User: The target is an unannotated Actinomycetota protein: MKKALAHQDPEQVKVGPWDSNDPDRSEPPQGWTAIDLGALIVHIPNDVELRMEVREEDNAVLGIEIEAKDLVMQLMAYAGPRSSDMWDEVRGEIAQSITAEGGTFSDRQVGTRTHLIAVLKDGSKSINARFMGYDGPRWFVRAVISGARAHDDSAIGGLQDIVNNVVVVRDDLARPMQEPLNLSLPSGPAQVL

The starting minibinder is: MEERSTRLGAFGEPYRRVKYDPPGRTPKEDKDDDRDDESAFIFNFFYRRELKRRERRRRRRRR

Predicted complex (target, then binder):
């Protein structure tokens, strides 16, 4: 009953991150490279770098970094519920962590999404960061942009385009909520360090 | 070819950064030490949260 409310914006174009089973999934832009990390497929243009944090013990991919000029975006995917506002919960947890370490934050509405705009403290250094979260069926993607212009809405369009073309591949295995999904080094002969 | 550079996570676990450089490379850019330091800090910021969450789950299971 009463679930007819929130979806009254017929002119809004649906964008990613996409569930791999979403029939409405759009094709990534022409010329972009698909990088299959298992639970995530990341599509990137020619002019960005992708780096991965790789655990020495077993070569598990612990994180993904996309470097675009003066900004860096870090991505990760996690187990989530079938439907939820997990980003609201995670955003609150991130905000508590920021404050506990001496930083500051504010929520900023960007379109239909809430971004967490923050200044992180690393000792005497300050880091400008923008936290973003994306709920999907049984998954959650979080993205963080850092760099001098991380708080500038007009500077992040290229990185947002990359997030909009991420595909999440969620298997049927049960996992604790917020457990990182399994990521692995991309397969294939041309893996460049 | 990038040589392996071993780093330590927030609790001493070793990891390395691996670069994937897609076709059509942009003009070369200088490495920015501030970006590398910021990236490591943010990576470990999330990693600490994950460890705290795993520890809470362990404590509940031991009960």

Reply: All structures and binding outcomes here are computed predictions, not measurements.

User: Does isoleucine in place of Lys19, methionine in place of Pro23 and histidine in place of Arg49 improve binding? Lys19 and Arg49 form salt bridges with target Glu49 and Glu93.

Reply: No, predicted binding worsens. Ile19 meets target Arg51 and His49 hydrogen-bonds to target Ser97, apparently not compensating for the lost bridges.

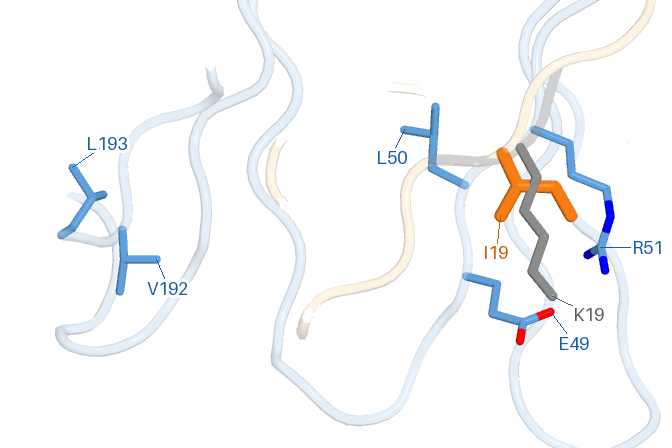
Isoleucine (orange) in place of Lys19 (gray), with target Glu49 and Arg51 (blue). Each close-up shows one of several predicted models, with close polar atoms joined by dashes; only those that persist from model to model count as bonds in the text.

User: What would you expect from aspartate in place of Arg16, serine in place of Arg17, phenylalanine in place of Tyr20 and valine in place of Glu29? The arginines pair with target Glu56 and Glu65.

Reply: Probably weaker binding. Both pairings vanish, and Asp16 may repel target Glu56. Phe20 still contacts target Ile35 and Leu50.

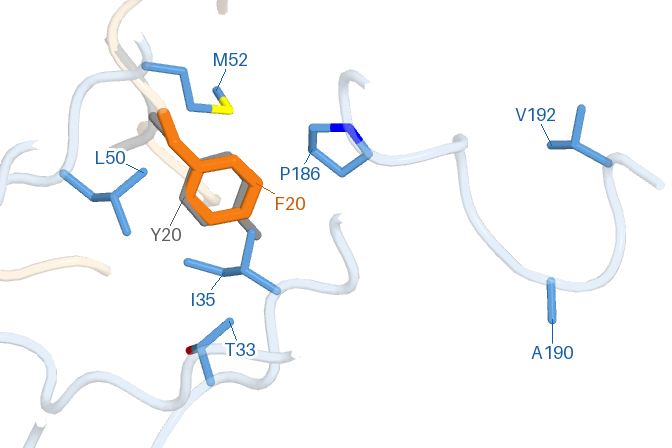
Phenylalanine in place of Tyr20, with target Ile35 and Leu50.

User: Classify this variant: methionine in place of Asp21, tyrosine in place of Phe43, histidine in place of Arg48 and lysine in place of Arg49. Phe43 touches target Glu53 and Leu62; the arginines bridge target Glu101 and Glu93.

Reply: Predicted to reduce affinity. Met21 reaches target Pro189, but losing both bridges plausibly outweighs that.

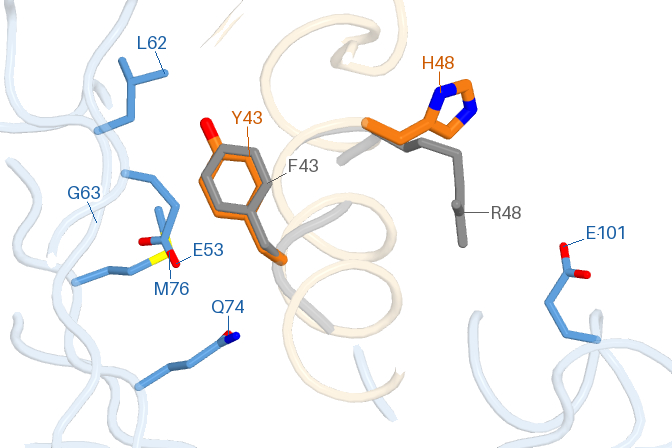
Binder mutations to Tyr43 and His48, with target Leu62 and Glu101.

User: Assess whether asparagine in place of Tyr20, alanine in place of Ser39 and arginine in place of Ile42 damage binding. Tyr20 contacts target Thr33, Ile35 and Leu50; Ile42, target Gln74 and Val144.

Reply: They do; modelled binding suffers. Asn20 covers less surface, and Arg42 trades target Val144 for Glu65, suggesting that hydrophobic packing matters here.

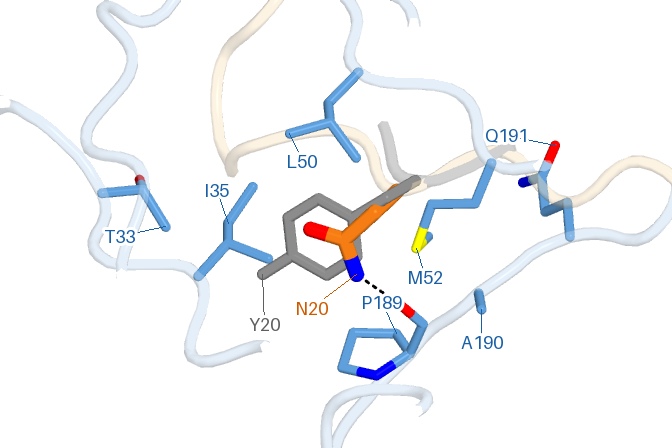
Asparagine in place of Tyr20, with target Thr33 and Ile35.

User: How do serine in place of Val18, tyrosine in place of Phe43, and valine in place of both Phe45 and Arg49 alter recognition? Val18 touches target Met52 and Val54; Phe45, target Ile94, Ser97 and Phe131.

Reply: Predicted recognition worsens. Ser18 keeps only its backbone bond and Val45 only target Phe131, so lost packing may contribute.

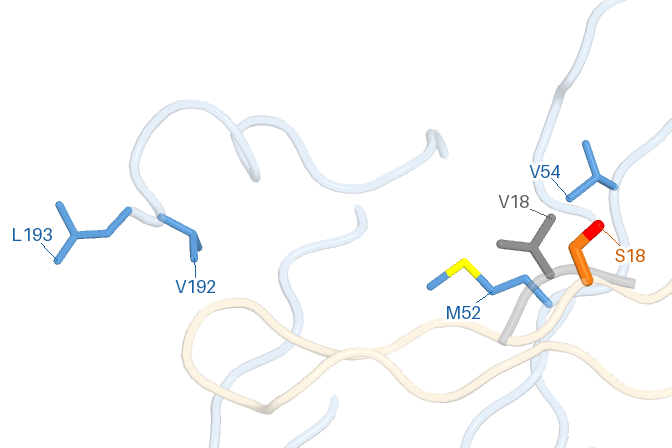
Serine in place of Val18, with target Met52 and Val54.

User: Do arginine in place of Lys19, alanine in place of Ser39 and leucine in place of Phe46 improve binding? The originals touch target Glu49, Gln74 and Phe131, respectively.

Reply: Yes, predicted binding improves, making this the incumbent. Arg19 hydrogen-bonds to target Gln191, which may help, while Ala39 and Leu46 keep those partners. No mutation's effect is isolated.

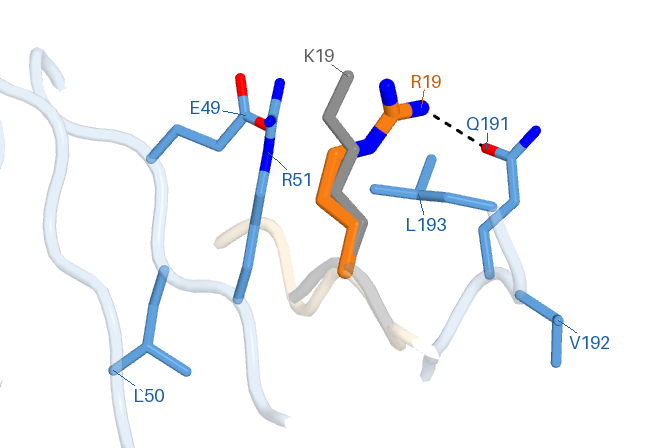
Arginine in place of Lys19, with target Glu49 and Gln191.

User: What would you expect from valine in place of Glu13, alanine in place of Pro23, serine in place of Gly24 and leucine in place of Glu50? Only Glu50 has a firm partner, target Tyr78.

Reply: Probably stronger binding; all four carry forward. Leu50 rests against target Pro180 and Val13 against target Arg55, plausibly adding useful nonpolar contact.

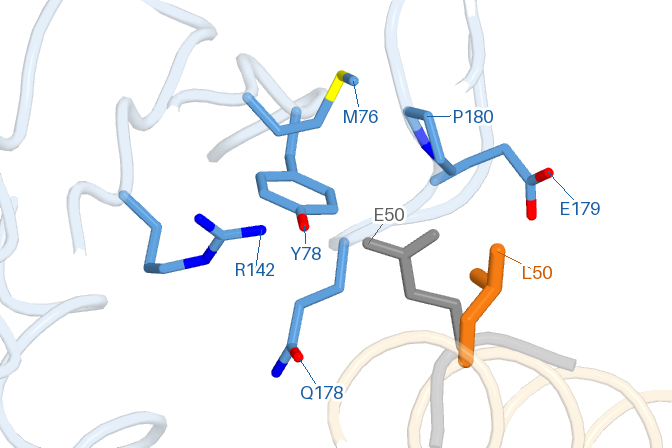
Leucine in place of Glu50, with target Tyr78 and Pro180.

User: Classify glycine in place of Arg25, glutamate in place of Asp34 and valine in place of Ile42. Arg25 hydrogen-bonds to target Ala190; Ile42 touches target Leu120 and Val144.

Reply: Predicted to reduce affinity relative to the incumbent. Gly25 loses those bonds and the shorter Val42 misses target Leu120; either could matter.

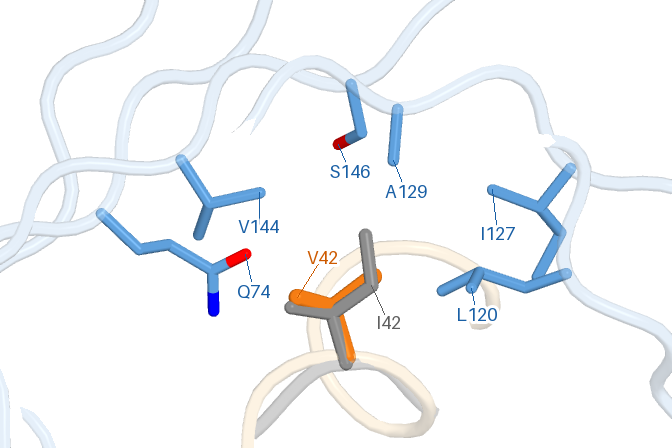
Valine in place of Ile42, with target Leu120 and Val144.

User: Assess whether valine in place of Arg19, lysine in place of Arg53, isoleucine in place of Arg54 and leucine in place of Arg57 damage binding. Arg53 bridges target Glu93; Arg54 and Arg57, target Glu179.

Reply: They do; predicted binding suffers greatly. Lys53 keeps its bridge, but both to target Glu179 disappear, probably weakening the charge match.

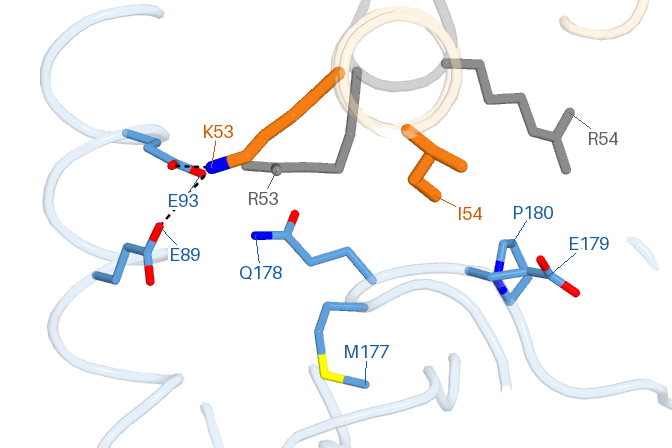
Binder mutations to Lys53 and Ile54, with target Glu93 and Glu179.

User: How do isoleucine in place of Phe41, methionine in place of Phe43 and tyrosine in place of Phe45 alter recognition? Their respective target contacts include Leu120, Leu62 and Phe131.

Reply: Modelled recognition worsens. Each loses that contact, although Tyr45 reaches target Ile98 and Leu120. The phenylalanines seem to fit better collectively.

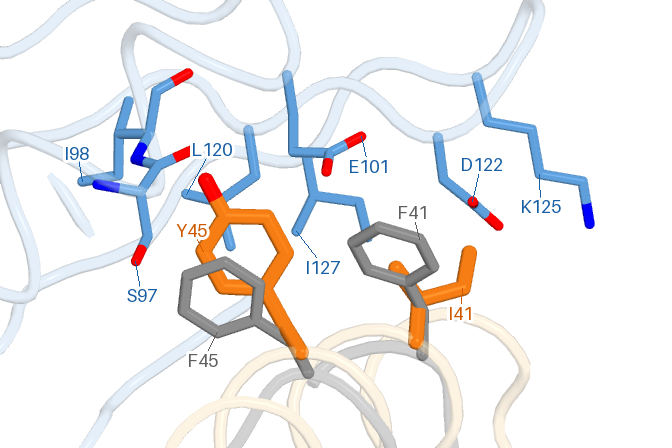
Binder mutations to Tyr45 and Ile41, with target Ile98 and Leu120.

User: Do lysine in place of Arg16, leucine in place of Arg48 and glutamate in place of Arg53 improve binding? These arginines pair with target Glu56, Glu101 and Glu93.

Reply: No, predicted binding worsens. All three bridges go, and Glu53 likely repels target Glu93.

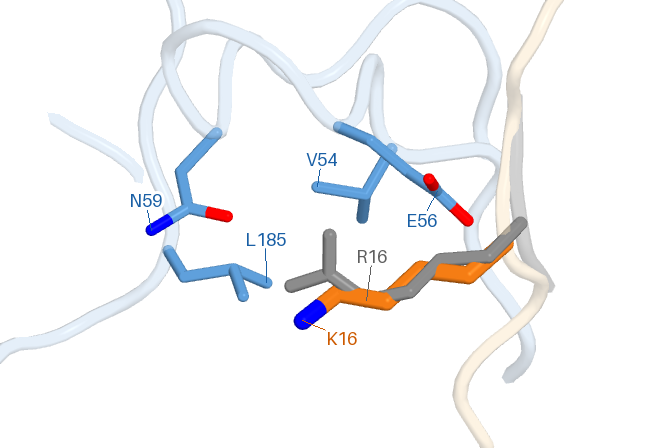
Lysine in place of Arg16, with target Val54 and Glu56.

User: What would you expect from glycine in place of Arg16, leucine in place of Phe43 and glutamine in place of Arg57? The originals contact target Glu56, Leu62 and Glu179, respectively.

Reply: Probably much weaker binding. Gly16 retains only its backbone bond, Leu43 trades target Leu62 for Gln74, and Gln57 disengages. Glycine's flexibility may also loosen the binder's strand.

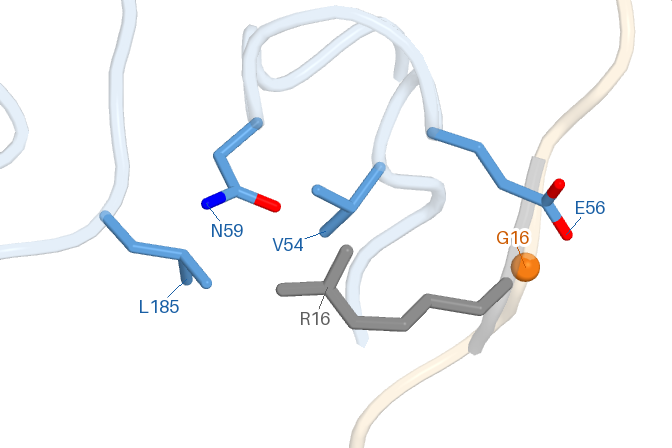
Glycine in place of Arg16, with target Val54 and Glu56.

User: Classify threonine in place of Pro14, phenylalanine in place of Tyr15, alanine in place of Arg16 and isoleucine in place of Pro27. Pro14 and Arg16 touch target Glu56; Tyr15, target Glu53; Pro27, target Met52 and Leu185.

Reply: Predicted to enhance affinity; this becomes the incumbent. Phe15 adds target Val54, Arg55 and Leu62, and Ile27 adds target Pro186. Thr14 and Ala16 preserve backbone pairing. Broader packing may explain the gain, and Arg16's salt bridge appears dispensable here.

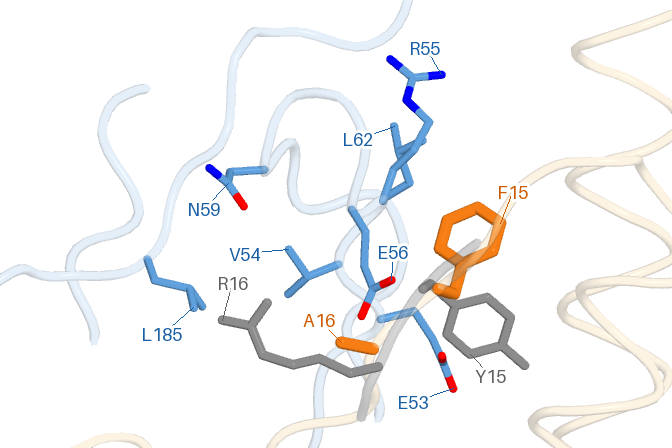
Binder mutations to Ala16 and Phe15, with target Val54, Glu56 and Leu62.

User: Assess whether glutamine in place of Arg7, tyrosine in place of both Arg25 and Phe43, and asparagine in place of Arg49 damage binding. Phe43 touches target Glu53 and Gly63; Arg49 bridges target Glu93.

Reply: They do; computed binding suffers. Tyr43 merely grazes the target, and Asn49 swaps the bridge for a hydrogen bond to target Ser97, possibly a poor exchange.

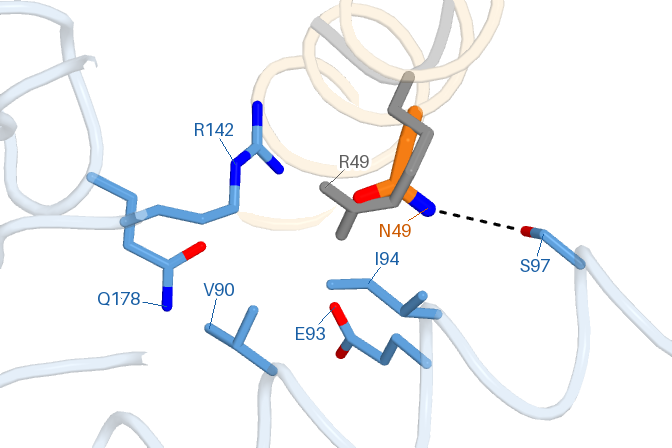
Asparagine in place of Arg49, with target Glu93 and Ser97.

User: How do aspartate in place of Thr14, tyrosine in place of both Val18 and Arg25, and lysine in place of Arg48 alter recognition? The first three make backbone bonds to target Glu56, Met52 and Ala190; Arg48 bridges target Glu101.

Reply: Predicted recognition is about unchanged, so the incumbent stays. Tyr18 reaches target Leu185, and all four interactions survive, which may explain the tolerance.

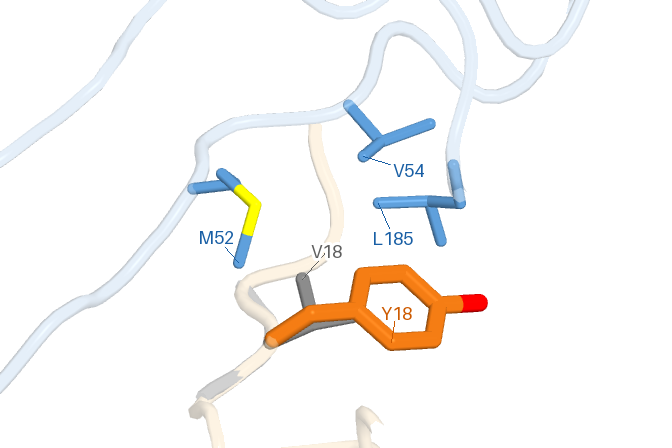
Tyrosine in place of Val18, with target Met52, Val54 and Leu185.

User: Do asparagine in place of Thr26, alanine in place of Asp36, histidine in place of Arg48 and tyrosine in place of Arg49 improve binding? Thr26 touches target Pro189; the arginines bridge target Glu101 and Glu93.

Reply: No, predicted binding worsens. Tyr49 lies against target Val90, Glu93 and Ile94, but the other three lack stable contacts. The missing bridges are a likely cost.

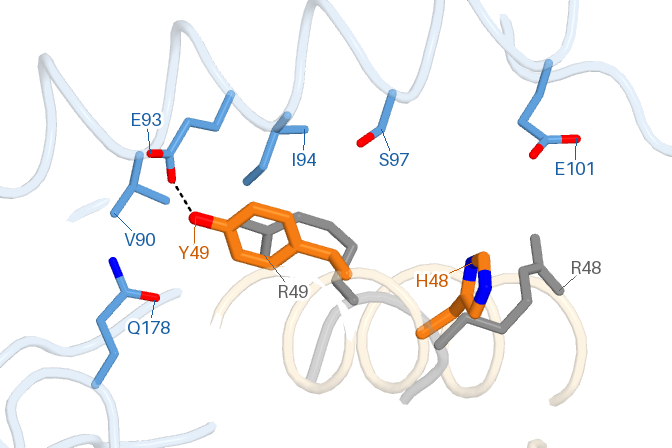
Binder mutations to Tyr49 and His48, with target Glu93 and Glu101.

User: Which design is best overall, and what does this target want?

Reply: The incumbent, predicted to bind far better than the starting design: MEERSTRLGAFGVTFARVRYDPASRTIKEDKDDDRDDEAAFIFNFLYRRLLKRRERRRRRRRR

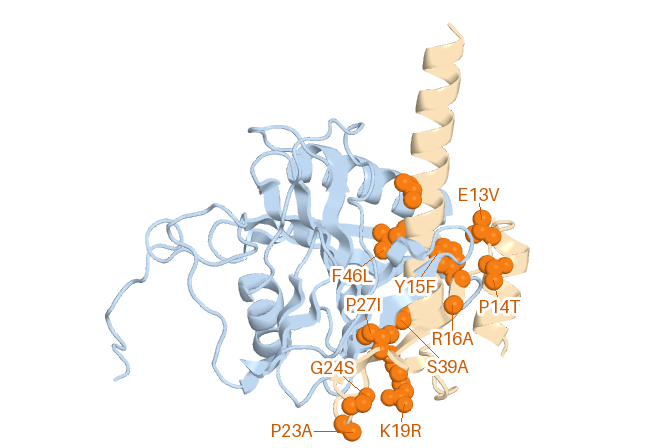
The final complex, with target pale blue, binder pale orange and changed side chains as orange spheres.

Mutations came in groups, so individual preferences are inferences. The predictions favor binder positions 14, 16, 18 and 20 pairing backbones with the target stretch from Leu50 to Glu56. Hydrophobic bulk suits binder positions 15, 18, 20 and 27, while alanine suffices at 16.

Along the binder's long helix, they favor phenylalanines at 41, 43 and 45, isoleucine at 42 and leucines at 46 and 50, covering a target surface that includes Leu120, Phe131, Val144 and Pro180. Positive side chains at binder positions 48, 49, 53 and 57 complement target Glu101, Glu93 and Glu179.

They disfavor removing those charges, putting acidic residues at binder positions 16 or 53, putting glycine in the strands, and shrinking binder Tyr20, Ile42 or Phe45.